User: The target is a DUF5063 domain-containing protein from Asticcacaulis: MDGWPDFQRKPTLSEQQNLTQLIEHYLGFILLPERIGEDGGVKTDAPMHILDQLAIRTHDKSGIIPENEGEDVVRLDYQDTYKSLTQHFPDYSYYSAVLDINDAVKDDNLAAADPLDDLADIAVDLAAVIAVSEKYGEAAGQYAFVESYRIHWGYHLRQLQVYLHCQMTGC
The starting minibinder is: RYSTYAEDVLRFFLKILREFEAELDEEERAELARRLKYIYRQLEGALENLRSGGGNVVSVEEFFEYLRRRR

Structure prediction before any mutation:
């Protein structure tokens, strides 16, 4: 037990990517072909660690609402994103999900969810976060990151993580 | 059951309105109003981009080119 100081020391935020670099890492991992990959860009690893890092960063509420409500920024095309994902993750398949976890337990509250749609929805939202950060500053980017998480990609993140966890563990 | 990005945002926006309408004090209402205005502008932009073919919408390749130039 006395030989564990490195296991007990958590890395500081300065030892991790800043938010923009983390988002770029996510986008690069899911959308760019594997440079060393054996099968023409098929990904053998799930992005679970990157998704965990993204989730941790949503607790930083220091952002400031952007000027002009963050309008007029570059946006990533959803359909092109989804097309790229089908090539990189061909084994991802539909899964059962709850539409509104706060609603009554009933059959019409169940839906087929698509992990590629989850990846794409997260990607489109996070691309906009980078664009907001570039145009309106890092504090605005942080606001957009947390607010879009609360509005939209957070739902996809958490459902996707359950899907990936069960693929990894068999639950 | 699929929805576009804009439909997802709209449904969430309406759900927030319904949930907060009855229980807010003046300061909470002011903060909610600022946040709702921000959300409304994001939704408005998303809907206009879908209808017009997305003036600022770029492909995956174009977006990574944008990232390279911004670094």
């Amino acid at each position: 037990m006395d030989g564990w100081p490195d296991f007990q020391r958590k890395p500081t935020l300065s030892e991790q990517q800043n938010l923009t670099q983390l988002i770029e890492h996510y986008l690069g991992f899911i959308l760019l072909p594997e440079r060393i990959g054996e099968d023409g860009g098929v990904k053998t690893d799930a992005p679970m660690h990157i998704l965990d890092q993204l989730a941790i960063r949503t607790h930083d509420k220091s952002g400031i609402i952007p000027e002009n409500e963050g309008e007029d920024v570059v946006r990533l095309d959803y359909q092109d994103t989804y097309k790229s994902l089908t090539q990189h993750f061909p084994d991802y398949s539909y899964y059962s999900a709850v539409l509104d976890i706060n609603d009554a337990v009933k059959d019409d509250n169940l839906a087929a969810a698509d992990p590629l749609d989850d990846l794409a929805d997260i990607a489109v939202d996070l691309a906009a976060v980078i664009a907001v950060s570039e145009k309106y500053g890092e504090a605005a980017g942080q606001y957009a990151f947390v607010e879009s998480y609360r509005i939209h990609w957070g739902y996809h993140l958490r459902q996707l993580q359950v899907y990936l966890h069960c693929q990894m563990t068999g639950c | 059951r699929y929805s576009t990005y804009a439909e997802d945002v709209l449904r969430f926006f309406l759900k927030i309105l319904r949930e907060f309408e009855a229980e807010l004090d003046e300061e909470e209402r002011a903060e909610l109003a600022r946040r709702l205005k921000y959300i409304y502008r994001q939704l408005e932009g998303a809907l206009e981009n879908l209808r017009s073919g997305g003036g600022n919408v770029v492909s995956v390749e174009e977006f990574f080119e944008y990232l390279r130039r911004r670094r």
How does it sit?

Advisor: Binder helix 1 rests on target R150, I151 and H152, and helix 2 lies against target I65, P66, E69 and E147. The next loop pairs its backbone with target R75 and D77, while helix 3 covers a hydrophobic patch around target L27 and L31. All structures and binding effects here are computed, not measured.

User: What about Y5F/Y38L/N56H/R71T? Y5 touches target H152, Y38 spans target I65, P66, E69, Y143 and E147, N56 hydrogen-bonds to target D72, and R71 pairs with target E24.

Advisor: It is predicted to bind worse. The model finds no reliable placement, so the cause is unclear, though leucine may cover too little of the tyrosine's broad site.

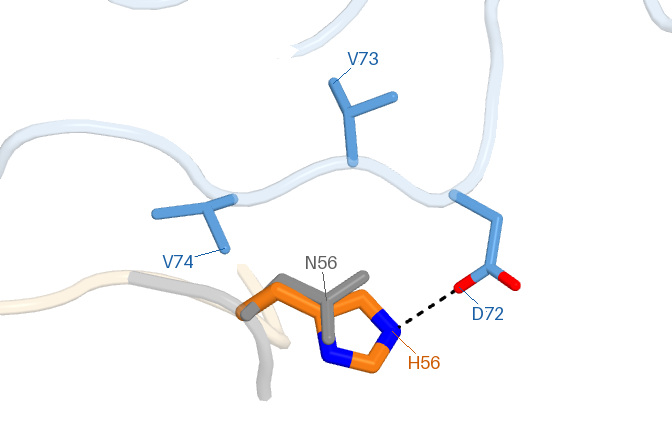
N56H near target D72, V73 and V74, with old side chains gray, new ones orange and target residues blue. Throughout, dashed lines are the polar contacts of just the one model drawn; the text goes by what most predictions agree on, which may be fewer bonds.

User: And Y5R/Y38H/V57K/V58W? Besides the same tyrosines, this replaces valines lying against target D77 and V74.

Advisor: By the model, it is far less likely to bind, and its position is uncertain. Bulky tryptophan might disturb the backbone pairing at binder position 58.

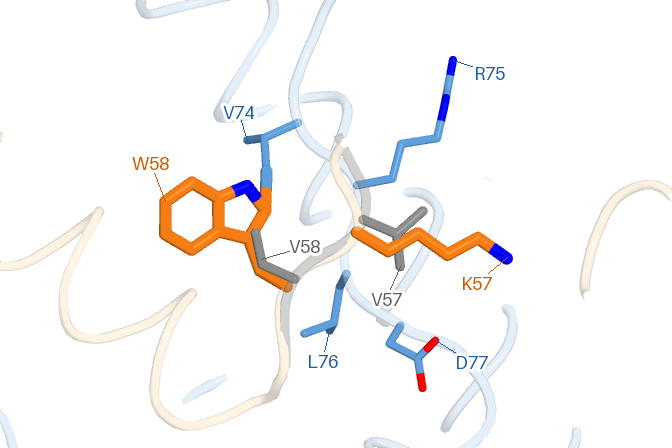
V58W and V57K beside target V74 through D77.

User: K15A/R35K/Y38K/F63R? K15 has no lasting contact, R35 pairs with target E147, and F63 nestles among target L27, V74, L76 and A127.

Advisor: These changes are expected to reduce affinity sharply. No dependable pose emerges. Putting charges in place of packed aromatic rings is plausibly costly.

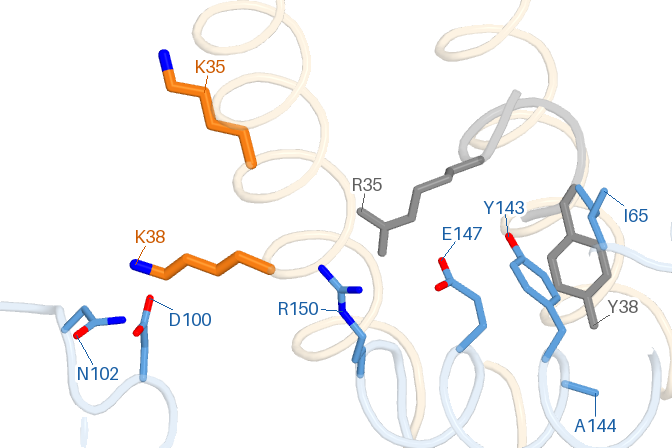
Y38K and R35K, overlaid on the earlier pose, near target I65, Y143 and E147.

User: R41Y/L67F? R41 leans on target E69, and L67 on target I130.

Advisor: Predicted binding is much worse, again without a settled pose. Losing a positive charge beside an acidic loop could matter, as could the added bulk at 67.

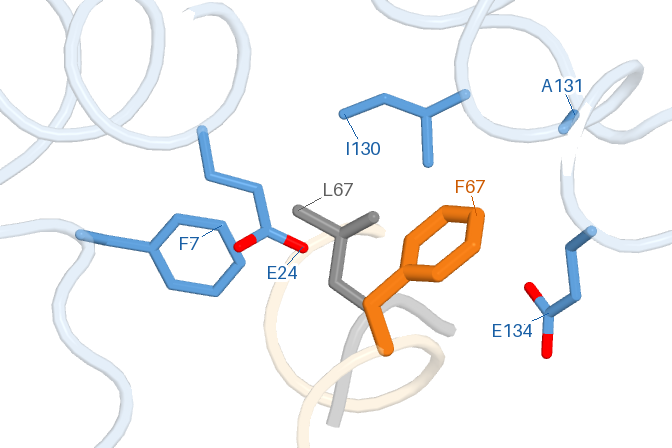
L67F near target E24, I130 and E134.

User: K37E/N56R? K37 forms a salt bridge with target E69, and N56 touches target D72, V73 and R75.

Advisor: The variant is less likely to bind, by the model. E37 loses contact, R56 keeps only the backbone bond to target R75, and binder R35 parts from target E147. Repulsion between E37 and the acidic loop may contribute.

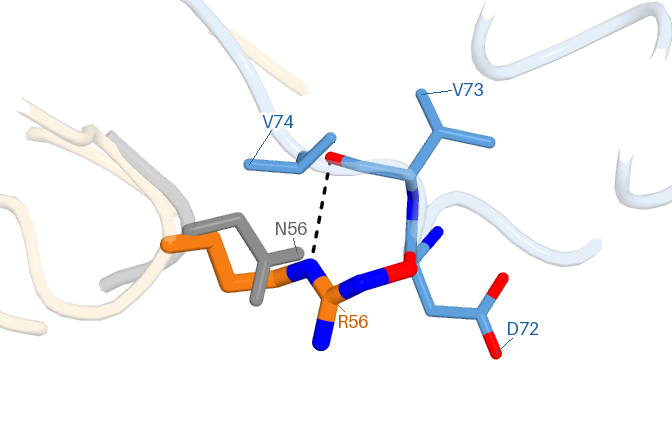
N56R beside target D72, V73 and V74.

User: Y2H/L24S? Y2 hydrogen-bonds to target Y94, while L24 has no steady contact.

Advisor: This is predicted to bind better and becomes the best design so far, so both changes carry forward. H2 only grazes target D117 and H156, S24 stays off the interface, and binder K37 releases target E69. The contacts don't explain the gain.

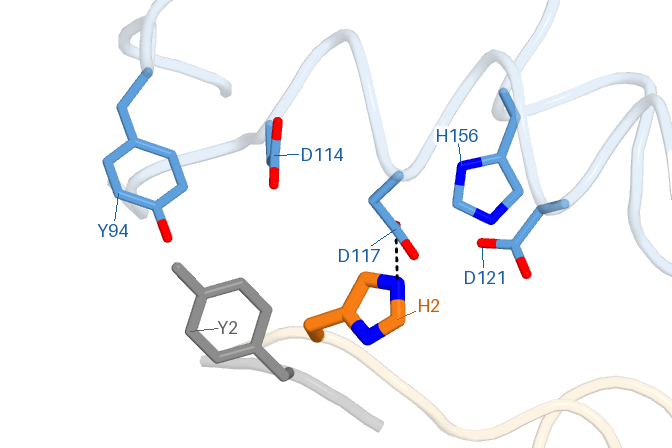
Y2H with target Y94, D117 and H156.

User: On that design, R41Y/E61F/F64P/R70E? R41 now bonds to target P66's backbone, E61 touches target W4, F64 covers the patch around target L31, and R70 bridges target E24 and E134.

Advisor: Expected affinity falls steeply. Y41 rests on target E69, F61 and E70 lose contact, and P64 retains only target L32. Proline probably distorts helix 3, and glutamate at 70 would face like charges.

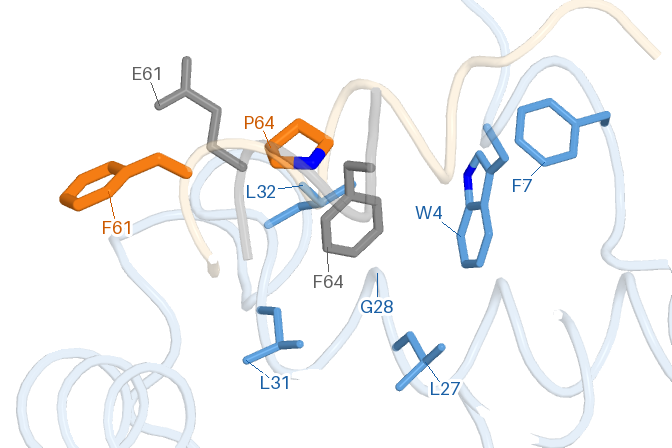
F64P and E61F near target W4, L27, L31 and L32.

User: E48K/N56L? E48 makes no regular contact, and N56 pairs with target R75's backbone.

Advisor: It is predicted to bind worse, even though K48 gains a salt bridge to target D72 and L56 adds packing on target D72 and V73. Asparagine may suit the loop's shape better than histidine, arginine or leucine.

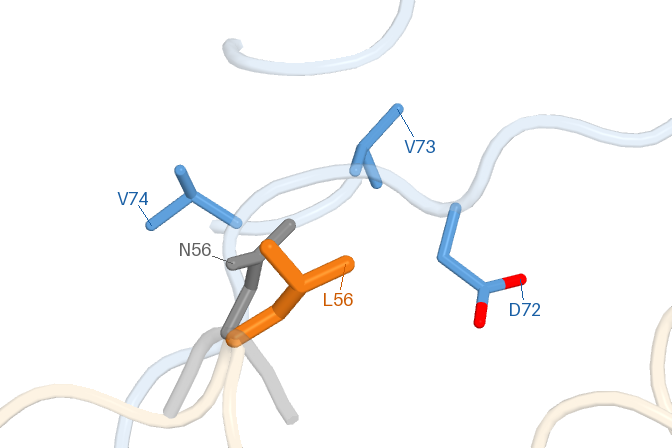
N56L beside target D72, V73 and V74.

User: R34A/R71W? R34 lies on target I65, and R71 pairs with target E24.

Advisor: The model makes this more likely to bind, and it is now the best design so far. A34 just brushes target I65 and W71 has no stable contact, but binder K37 and Y38 regain target E69. Any benefit seems indirect.

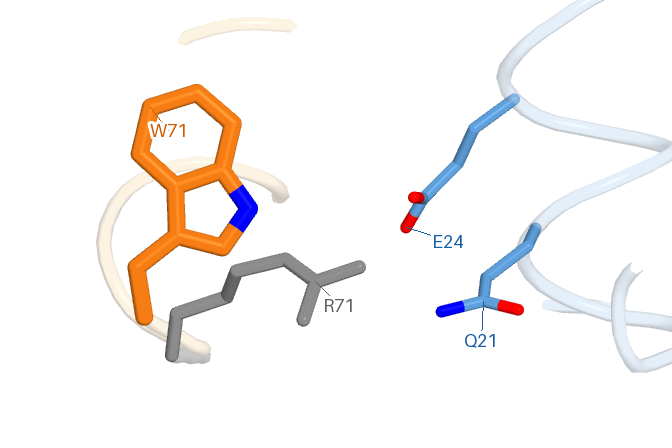
R71W near target Q21 and E24.

User: From there, A34R/Q42R/L50P/S52T? A34 skims target I65, Q42 bonds to target E69's backbone, and L50 and S52 lack steady contacts.

Advisor: The set is expected to enhance affinity, making it the best design so far, with R34 restored but hardly touching. R42 keeps the backbone bond, although near positive target R75. T52 rests on that arginine and bonds to target Y78's backbone, while binder R41 reaches target E71 and binder R51 meets target Y78. P50 makes no contact but may stiffen the loop.

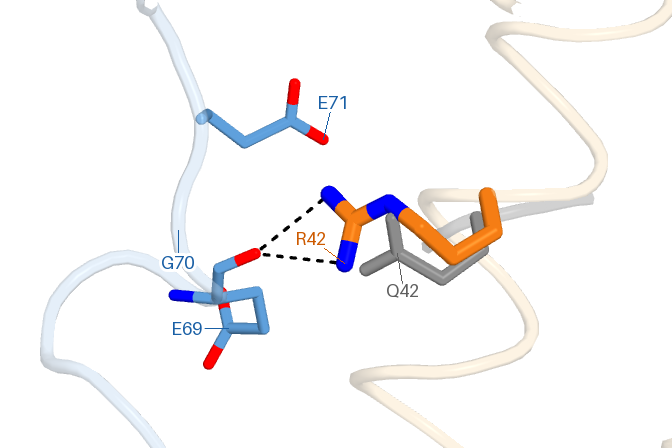
Q42R beside target E69, G70 and E71.

User: R1V/R11I/V60N/R70Y? R1 and R11 only skim the target, V60 sits among target L31, L76, D80 and T81, and R70 pairs with target E24.

Advisor: It is predicted to bind far worse. N60 trades packing for hydrogen bonds to target T81 and S84, and Y70 touches target E134 but forms no salt bridge. The new bonds probably cannot repay those losses.

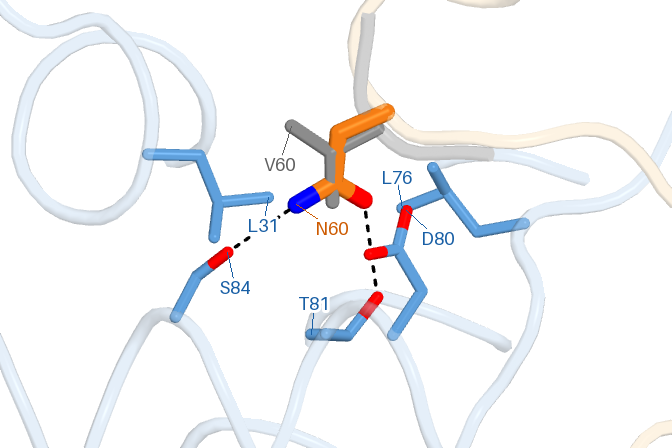
V60N among target L31, L76, D80, T81 and S84.

User: F63Q/F64L/Y66F/R68A? F63 contacts target V74, L76 and A127, F64 the patch around target L31, Y66 target V74, and R68 nothing consistently.

Advisor: Predicted binding is about the same, so the best design so far stands. Q63 keeps target L76, L64 holds target L31 and L32, F66 moves to target I130 and E134, and L64 and A68 both meet target W4. Repacking apparently offsets the smaller side chains.

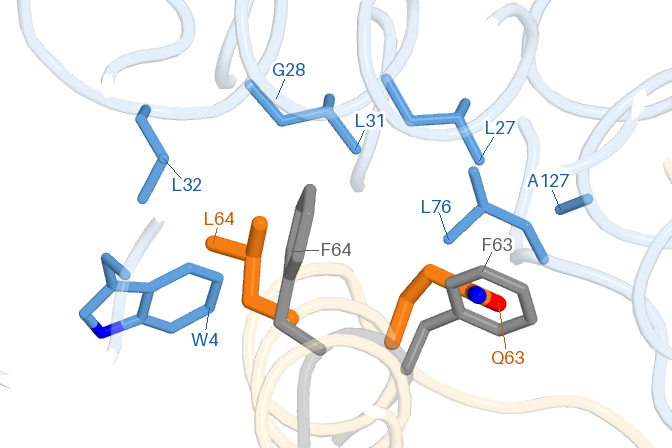
F64L and F63Q near target W4, L31, L32 and L76.

User: Y5W/R41Y/R51N/R70Y? Y5 touches target H152, and the arginines form salt bridges: R41 with target E71, R51 with target D117 and D121, and R70 with target E24.

Advisor: This is much less likely to bind, by the model. W5 gains a hydrogen bond to target D125 and Y70 spreads over target T20, I130 and E134, but those salt bridges all vanish. Stripping positive charge opposite an acidic surface is the likely cost.

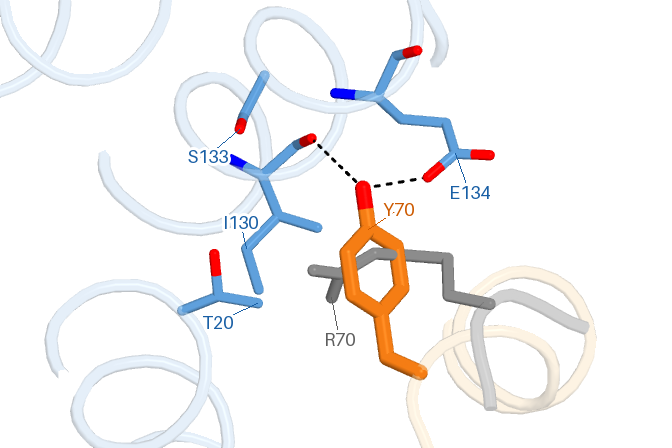
R70Y near target T20, I130 and E134, with the old binder overlaid on the new pose.

User: G53S/S59K/L67M/R70F? G53 grazes target R75, S59 grazes target L76 and D80, L67 touches target I130, and R70 pairs with target E24.

Advisor: A large drop in affinity is expected. K59 meets target D80, M67 extends to target E24 and L27, and F70 covers target I130 and E134. Once more, extra packing seems not to replace R70's charge.

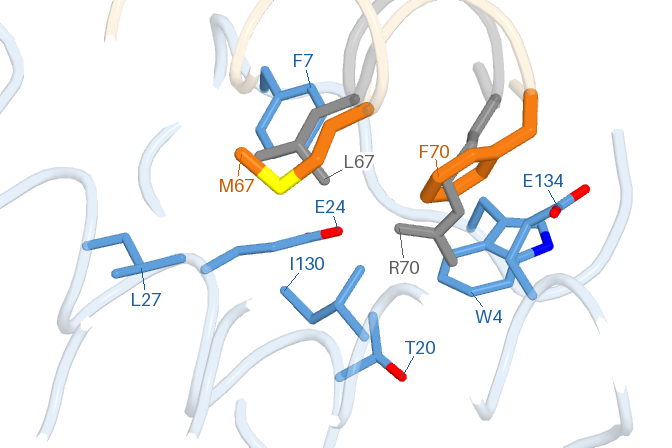
R70F and L67M near target E24, L27, I130 and E134.

User: F12H/T52H/S59Y/L67W? F12 lies on target R150 and I151, T52 holds target R75 and Y78, and S59 and L67 sit as before.

Advisor: It is predicted to bind much worse. H12 adds a hydrogen bond to target E147, Y59 meets target D77 and D80, and W67 reaches target E134, but H52 loses the bond to target Y78. The larger residues may fit poorly, though no single change is isolated.

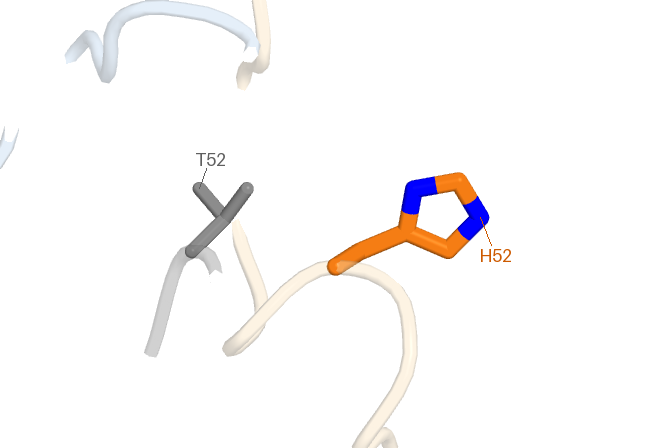
T52H, with the old binder overlaid on the new pose and no target residue near enough to draw.

User: Which design is best overall?

Advisor: The one carrying Y2H/L24S/Q42R/L50P/S52T/R71W, which is predicted to bind far better than the start, with a confidently modelled interface: RHSTYAEDVLRFFLKILREFEAESDEEERAELARRLKYIYRRLEGALENPRTGGGNVVSVEEFFEYLRRRW

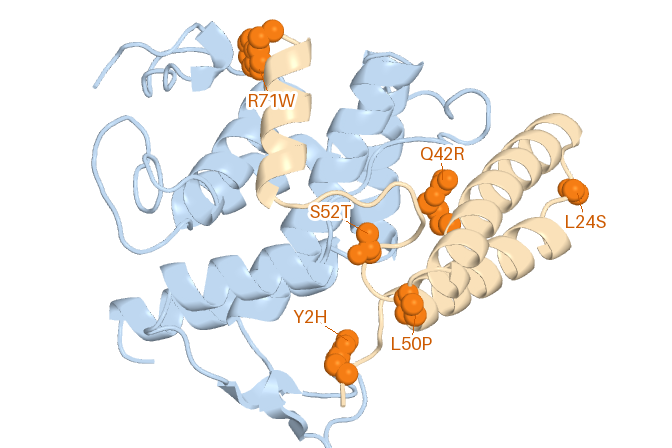
The final complex, with the target pale blue, the binder pale orange and changed side chains as orange spheres.

User: What does this target want from a binder?

Advisor: The predictions favor arginines facing its acidic residues: binder R35 at target E147, R41 at target E71, R51 at target D117 and D121, and R70 at target E24. They also favor packing by binder F12 on target I151, Y38 between target I65 and Y143, and V60 and L67 on target L31 and I130. Binder positions 63 and 64 cover the hydrophobic patch but tolerate glutamine and leucine when neighbors change too. The loop seems to need compact T52, N56 and V58 to bond with the target backbone from R75 to Y78.

Since changes always come in groups, individual preferences remain inferences. The predictions argue against replacing binder Y38, R41, N56 or R70, enlarging L67, and putting arginine at 63 or proline at 64. Extra contacts alone do not signal better predicted binding.